# Design review: a nanobody against Gilvimarinus RecX

The target is the regulatory protein RecX from Gilvimarinus, a member of a family known for modulating the recombinase RecA. The site is a mostly helical surface with adjoining loops.

Target sequence: MDTDITPEQLTAKIRNSALGSLTRREHSAYELRQKLMQKFADPQRVDETLAWVCELGYVNDERYAGMFVRSAIAKGRGPERIDRELQQKGVASTLIADALAASEADWLSLAEDVLKRKFPRPAVDYKEKAKRMRFLQYRGFSIAHINDLMW

Starting nanobody (VHH) sequence: QVQLQESGGGLVQAGGSLRLSCAASGQTFSSYAFGWFRQAPGKEREFVALILADGDETYYADSVQGRFTISRDNAETTVYLQMNSLKPEDTAVYYCAAKLSDNKSLTLDSWYWGQGTQVTVSS

This is the structural model for those sequences.
């Protein structure tokens, strides 16, 4: 059976899939690659398509990291978790550092806000205080900021 | 700032054809990329077709590839969507959209939108 598409038609399908994803939301280069690889078992054409959308500027990890940091701050996430999550998205560590710095976030104030929203009443014992410190660590706040807040 | 007005929607039988028009007014028609998007009831607005400012390169959603053609006429400042071999699943409100080519985001927030035109494909 020869109902197969031509190489040019396959390239067009991959490009159109990439553009469709990008109209729905921003993607990191790595994230988009993984998404295309799940649909198209053709790594060379996927990589050519990725290079093409990067050349056009429709994929840009610096822009993605900035957007990701702003969204993560709005969700009450600390800088250590943001760093890990952006690394999982394949964003280069220099771009992550730049995006965190550019946010000008007051991480101590954010940690305090997050703590008060989750635990509106004062801690009544040592066990509850420890639980709250673990919660803030899980949210990605540094030990230094957590100690400043709790002490 | 661009303003967009769609026309050409309507009721058509499956297998039929329809041509949508999008009149653009405002500055510098040639500096815009244009697209058609559609929204069926209860669904998110989805990409249908894109035409870039430079080179008039065109791109299509997989579901319409080979059936729909986007084009632009710079002299008439108009964008078209020729829809052939229409299917009931093509039923939606179709939106013309424009963005300046220097805006590199493709997300829905980056576009200027027309008011939409209804296309209904009956079996």
């Amino acid at each position: 059976m020869d109902t197969d598409i031509t190489p040019e038609q396959l390239t067009a399908k991959i490009r159109n899939s990439a553009l469709g994803s990008l109209t729905r939301r921003e993607h990191s280069a790595y994230e988009l690659r993984q998404k295309l690889m799940q649909k198209f078992a053709d790594p060379q054409r996927v990589d050519e398509t990725l290079a093409w959308v990067c050349e056009l500027g429709y994929v840009n990890d610096e822009r993605y990291a900035g957007m990701f940091v702003r969204s993560a701050i709005a969700k009450g996430r600390g800088p250590e978790r943001i760093d890990r999550e952006l690394q999982q998205k394949g964003v280069a560590s220099t771009l992550i550092a730049d995006a965190l710095a550019a946010s000008e976030a007051d991480w101590l104030s954010l940690a305090e806000d997050v703590l008060k929203r989750k635990f509106p009443r004062p801690a009544v014992d040592y066990k509850e205080k420890a639980k709250r410190m673990r919660f803030l660590q899980y949210r990605g706040f540094s030990i230094a900021h957590i100690n400043d807040l709790m002490w | 700032q661009v303003q967009l007005q769609e026309s050409g929607g309507g009721l058509v039988q499956a297998g039929g054809s329809l041509r949508l028009s999008c009149a653009a007014s405002g500055q510098t028609f040639s500096s815009y990329a244009f697209g058609w998007f559609r929204q069926a009831p209860g669904k998110e607005r989805e990409f249908v077709a894109l035409i870039l400012a430079d080179g008039d390169e065109t791109y299509y959603a997989d579901s319409v590839q080979g059936r729909f053609t986007i084009s632009r006429d710079n002299a008439e400042t108009t964008v078209y969507l020729q829809m052939n071999s229409l299917k009931p699943e093509d039923t939606a409100v179709y939106y013309c959209a424009a963005k300046l080519s220097d805006n590199k985001s493709l997300t829905l927030d980056s576009w200027y939108w027309g008011q939409g035109t209804q296309v209904t494909v009956s079996s």

Numbering is sequential along each chain and follows no antibody scheme. All structures here are computed models of the complex, and all outcomes are predictions drawn from them rather than measurements.

Target helices contribute K13, N16, L19, L22, T23 and W52 to the site, and target loops add R25, E26, G57 and Y58. The nanobody meets this surface with CDR3, CDR2 and part of its framework. Each variant is built on and compared with the reference, the best design so far, which is initially the starting nanobody.

## CDR3 and neighboring CDR2 around target T23

The variant carrying L106G and L108I is predicted to bind far worse than the reference. In the reference, CDR3 residue L106 rests against target L22, T23 and Y58, while binder L108 forms a backbone-to-backbone hydrogen bond with target T23. The variant cannot be placed reliably, so its contacts are unknown. Glycine removes a hydrophobic side chain and loosens the loop, a plausible cause, although its effect cannot be separated from that of the isoleucine.

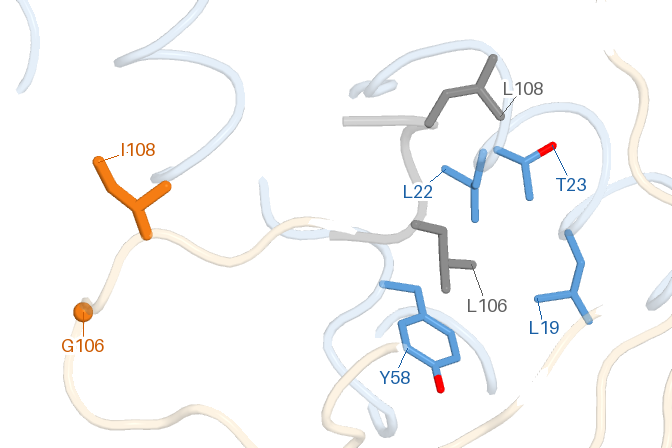
L106G and L108I are overlaid on the reference pose near target L19, L22, T23 and Y58, with old side chains gray, new ones orange and target residues blue. In every panel, a dashed line is a polar contact in that particular model; the description keeps to bonds found in a majority of the models.

Relative to the reference, L50M with T107Q weakens the predicted association. In CDR2, L50 only grazes target L19, and methionine meets it more fully. In CDR3, glutamine lies against target R25 and E26, as threonine does. These contacts do not explain the decline, though two longer, more flexible side chains may cost more to hold in place.

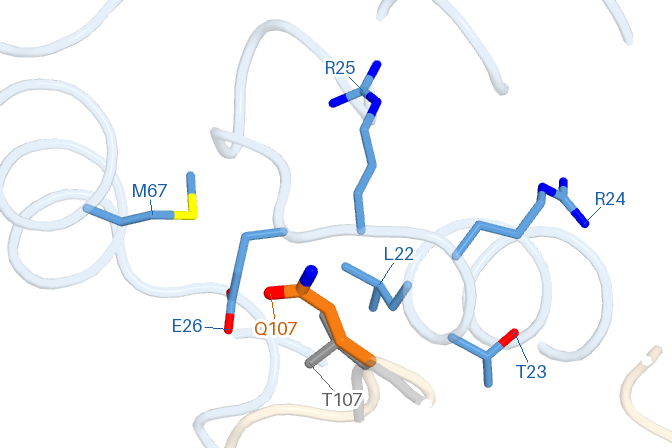
T107Q is shown with target residues including T23, R25 and E26.

## Loop positions beside the interface

With K99L and N103T in CDR3, predicted binding suffers. Position 99 has no persistent target contact as either residue, and position 103 goes from none to a light touch on target Y58. Binder D62 also gains a salt bridge to target K39. Added contacts therefore do not guarantee a better design, and the cost may lie in the loop's own conformation.

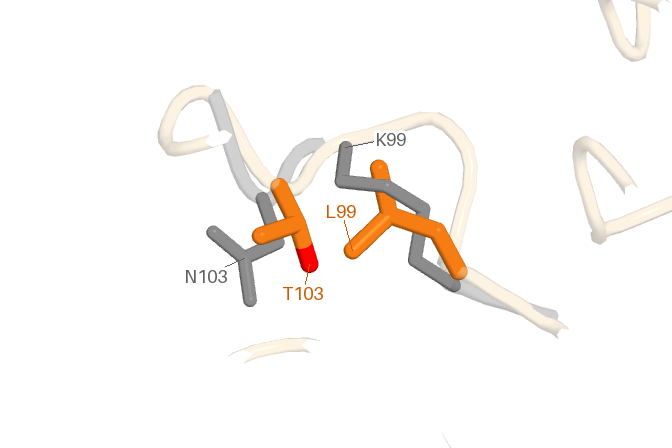
K99L and N103T are shown, with no target residue near enough to draw.

After G55D, the nanobody is expected to bind more tightly, and this variant becomes the reference. Neither glycine nor aspartate at this CDR2 position holds a contact with the target, so the gain has no direct structural explanation. Aspartate may restrict a flexible turn or act through longer-range electrostatics.

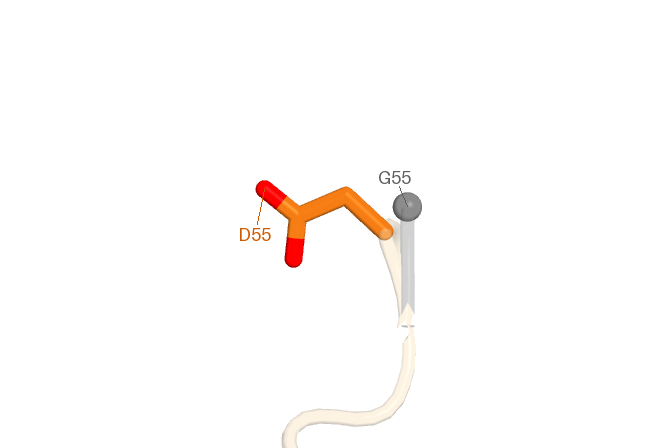
G55D is shown, with no target residue within drawing range.

## CDR2 and CDR3 against the target loops

If the reference takes L52R and T107V, it is predicted to bind much less strongly. CDR2 residue L52 brushes target Y58, whereas arginine hydrogen-bonds to it. Valine at 107 keeps the contacts with target R25 and E26 but lacks threonine's hydroxyl. Elsewhere, binder L108 gains packing against target T23, and binder Y59 loses target R15. The new charge at 52 or the lost polarity at 107 could each outweigh the added hydrogen bond.

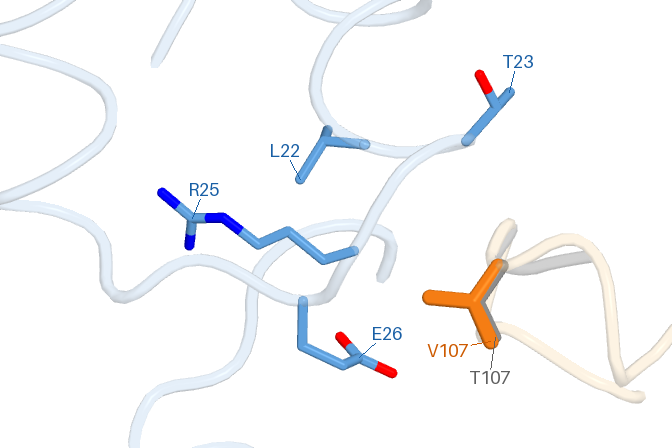
T107V is shown beside target L22, T23, R25 and E26.

The pairing of Y59E and K104M gives far worse computed binding than the reference. CDR2 residue Y59 spreads across target R15, N16, L19 and W52, and CDR3 residue K104 lies against target G57. No dependable arrangement emerges for the variant. Glutamate seems a poor replacement for an aromatic ring beside leucine and tryptophan, but losing the lysine may also matter.

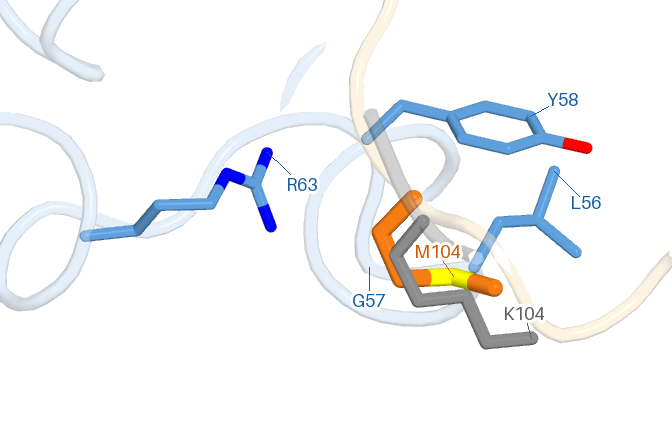
K104M is overlaid on the reference pose beside target L56, G57, Y58 and R63.

## The CDR3 contact segment and its approach

Relative to the reference, D102S strengthens the modeled association, and it is carried forward with G55D. Neither residue at this CDR3 position makes a lasting target contact, and binder Y59 loses its contact with target R15. The contacts do not account for the improvement. A small, neutral side chain may better suit the stretch leading into binder residues 104 to 108.

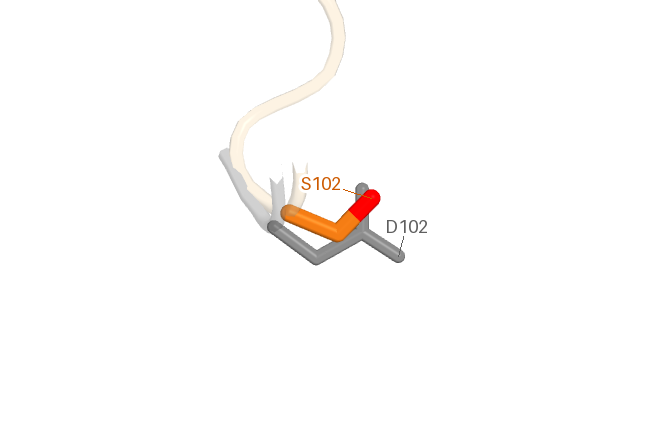
D102S is shown, with no target residue close enough to appear.

With L106R and T107L, predicted binding suffers greatly. The pose shifts: leucine at 107 leaves threonine's place by target R25 and E26 for target L19, L22, T23 and Y58, largely the patch that binder L106 held. Arginine at 106 lies instead against target E26 and R63. Binder F47 trades target G20 for L19, and binder Y59 gains packing and a hydrogen bond with target R15. Meanwhile, binder F37 loses target T23, and binder D62 loses its salt bridge to target K13. One reading is that the patch favors leucine, and filling it from the next position displaces the framework.

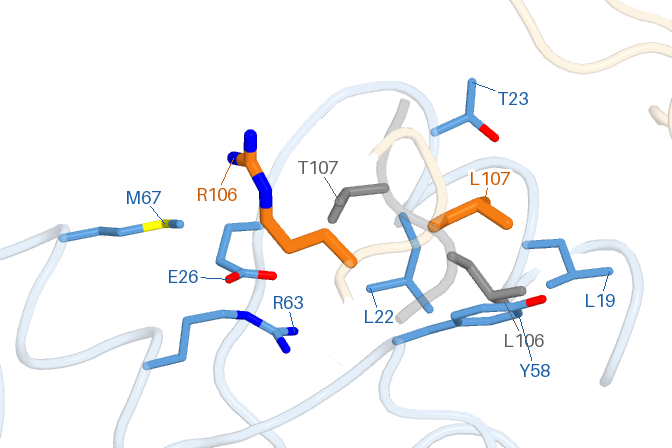
L106R and T107L are shown with the reference binder overlaid on the variant's pose, near target residues including L22, T23, E26, Y58 and R63.

After S102P, the nanobody is expected to bind far more loosely. Proline, like serine, holds no target contact here. Binder Y59 regains target R15, but framework F47 loses target G20, and the salt bridge from binder D62 to target K13 disappears. Proline constrains the backbone and removes its amide hydrogen, so it may distort CDR3 enough to affect distant contacts.

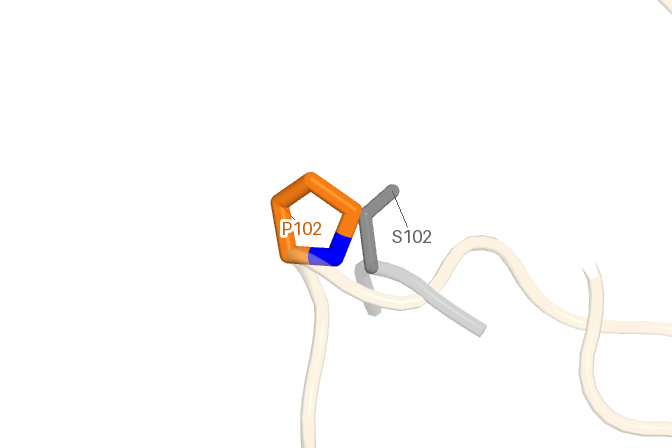
S102P is shown, with no target residue near enough to include.

## The surface around target L19, G57 and Y58

If L52E and T107V are introduced, the nanobody is predicted to bind much less strongly. Binder L52, which sits against target Y58 in this reference, gives way to a glutamate that hydrogen-bonds to it. Valine again retains target R25 and E26. Binder F47 and L50 lose their respective contacts with target G20 and L19. Both charges at 52 have now fared poorly, but each comes with T107V, so the cause remains ambiguous.

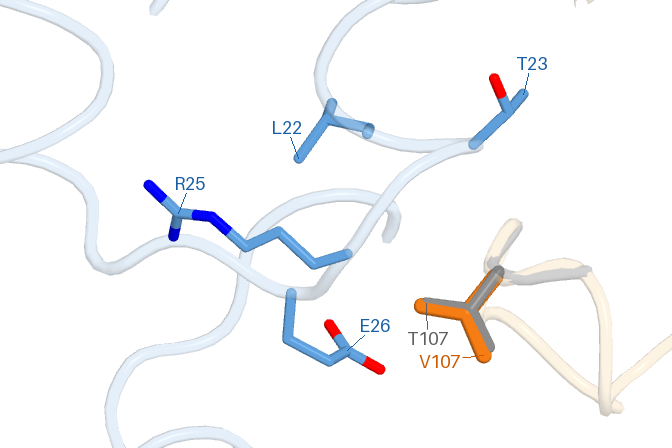
T107V is shown among target L22, T23, R25 and E26.

The variant with L52A and L106R is computed to bind far worse than the reference. Both original leucines contact target Y58, and binder L106 also covers target L22 and T23. The variant's placement is too uncertain to assign new contacts. Shortening one leucine and replacing the other with a charged residue probably strips hydrophobic cover from this patch.

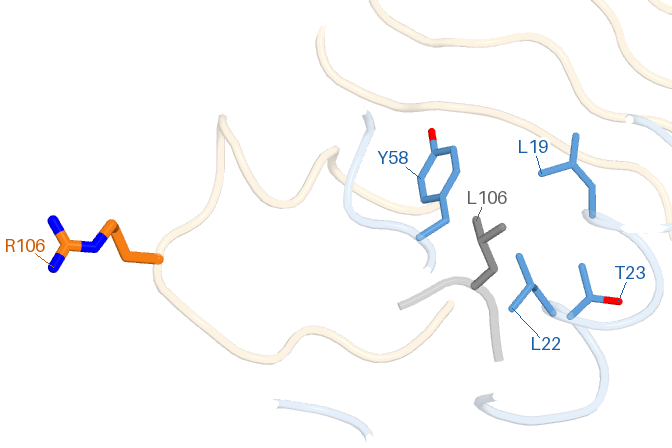
L106R is overlaid on the reference pose near target L19, L22, T23 and Y58.

Relative to the reference, K104Y with T107Q greatly weakens the predicted association. Binder K104 normally meets target G57, and binder T107 meets target R25 and E26, but the variant yields no trustworthy pose. A bulky ring may fit poorly against the target loop. T107Q also appears in an earlier unfavorable pair, however, so tyrosine cannot take the blame alone.

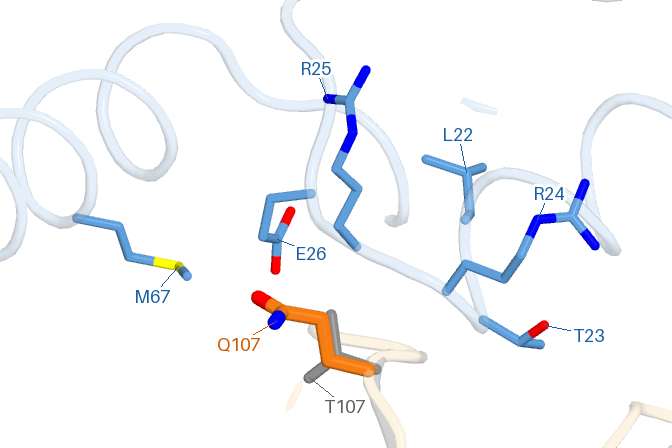
T107Q is shown with target L22 through E26 and M67.

With L52K alone, modeled binding suffers severely. Leucine's packing against target Y58 becomes a glancing contact with target L56 and Y58. Binder D62 gains packing against target K13, but binder F47 and L50 lose target G20 and L19, and binder Q65 loses its hydrogen bond to target N16. This variant isolates position 52. It suggests a preference for a hydrophobic side chain of leucine's size, consistent with the arginine, glutamate and alanine variants.

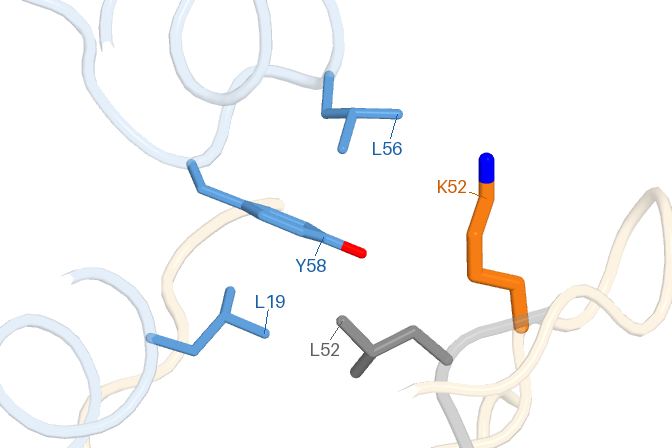
L52K is shown beside target L19, L56 and Y58.

After L50Y and K104S, the nanobody is expected to bind much more loosely. Tyrosine keeps leucine's contact with target L19 and adds a hydrogen bond to target T23, while serine stays against target G57 as lysine does. However, binder L106 loses target T23, and binder D62 loses its salt bridge to target K13. The larger residue at 50 may crowd the center of the interface, though the shorter, uncharged residue at 104 could contribute.

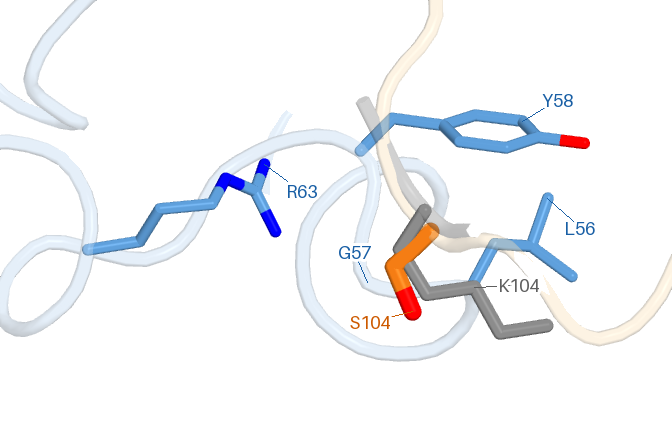
K104S is shown with target L56, G57, Y58 and R63.

## The CDR2 turn and the backbone contact with target T23

If the reference takes D54A and L108M, it is predicted to bind more strongly, and both substitutions are kept. CDR2 position 54 has no stable target contact before or after. Methionine at 108 preserves the backbone-to-backbone hydrogen bond with target T23, an interaction that does not require leucine's side chain. The unchanged contacts leave the gain unexplained, and neither substitution can be credited alone.

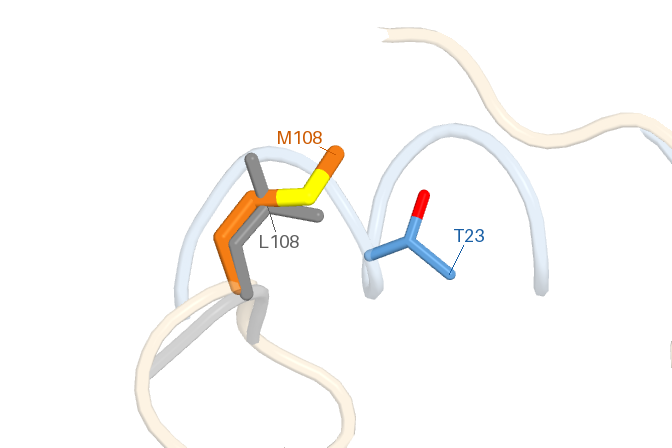
L108M is shown next to target T23.

## The interface as a whole

The best design carries D54A, G55D, D102S and L108M, and is predicted to bind far better than the starting nanobody, with a confidently modeled interface.

Final sequence: QVQLQESGGGLVQAGGSLRLSCAASGQTFSSYAFGWFRQAPGKEREFVALILAADDETYYADSVQGRFTISRDNAETTVYLQMNSLKPEDTAVYYCAAKLSSNKSLTMDSWYWGQGTQVTVSS

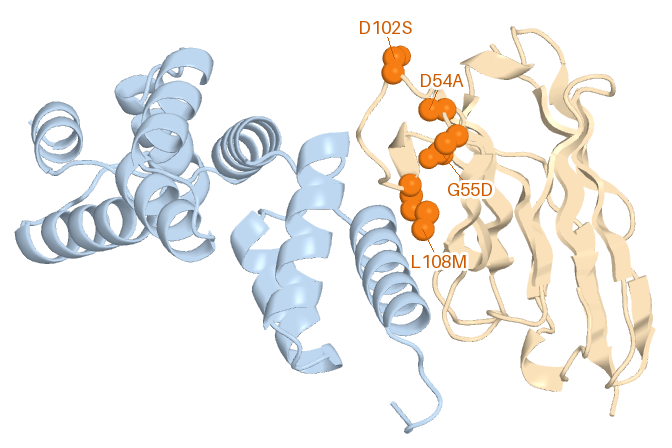
The whole final complex is shown with the target pale blue, the binder pale orange and the side chains that differ from the start as orange spheres.

The predictions favor hydrophobic cover at the center of this site: binder L106 on target L22, T23 and Y58, binder L52 on target Y58, binder L50 on target L19, and the aromatic binder Y59 on target L19 and W52. Of these, only position 52 is tested alone. Along CDR3, they favor keeping K104 by target G57, the small polar T107 by target R25 and E26, and the backbone bond from M108 to target T23.

Several contacts come from binder residues that are never substituted, so their preferences are untested. Framework F37 and F47 cover target T23, with F47 also reaching target G20. Binder Q65 and the backbone of binder Y60 hydrogen-bond to target N16, binder D62 pairs with target K13, and binder S105 hydrogen-bonds to target E26.

The predictions disfavor lysine at binder position 52 and proline at 102. On the weaker evidence of paired substitutions, they also disfavor other charges or alanine at 52, glycine or arginine at 106, glutamate at 59, methionine or tyrosine at 50, and the replacements tried at 104 and 107, even when a new hydrogen bond appears. They favor leaving the central side chains intact and adjusting the positions around them, with aspartate at 55, serine at 102, and alanine at 54 together with methionine at 108.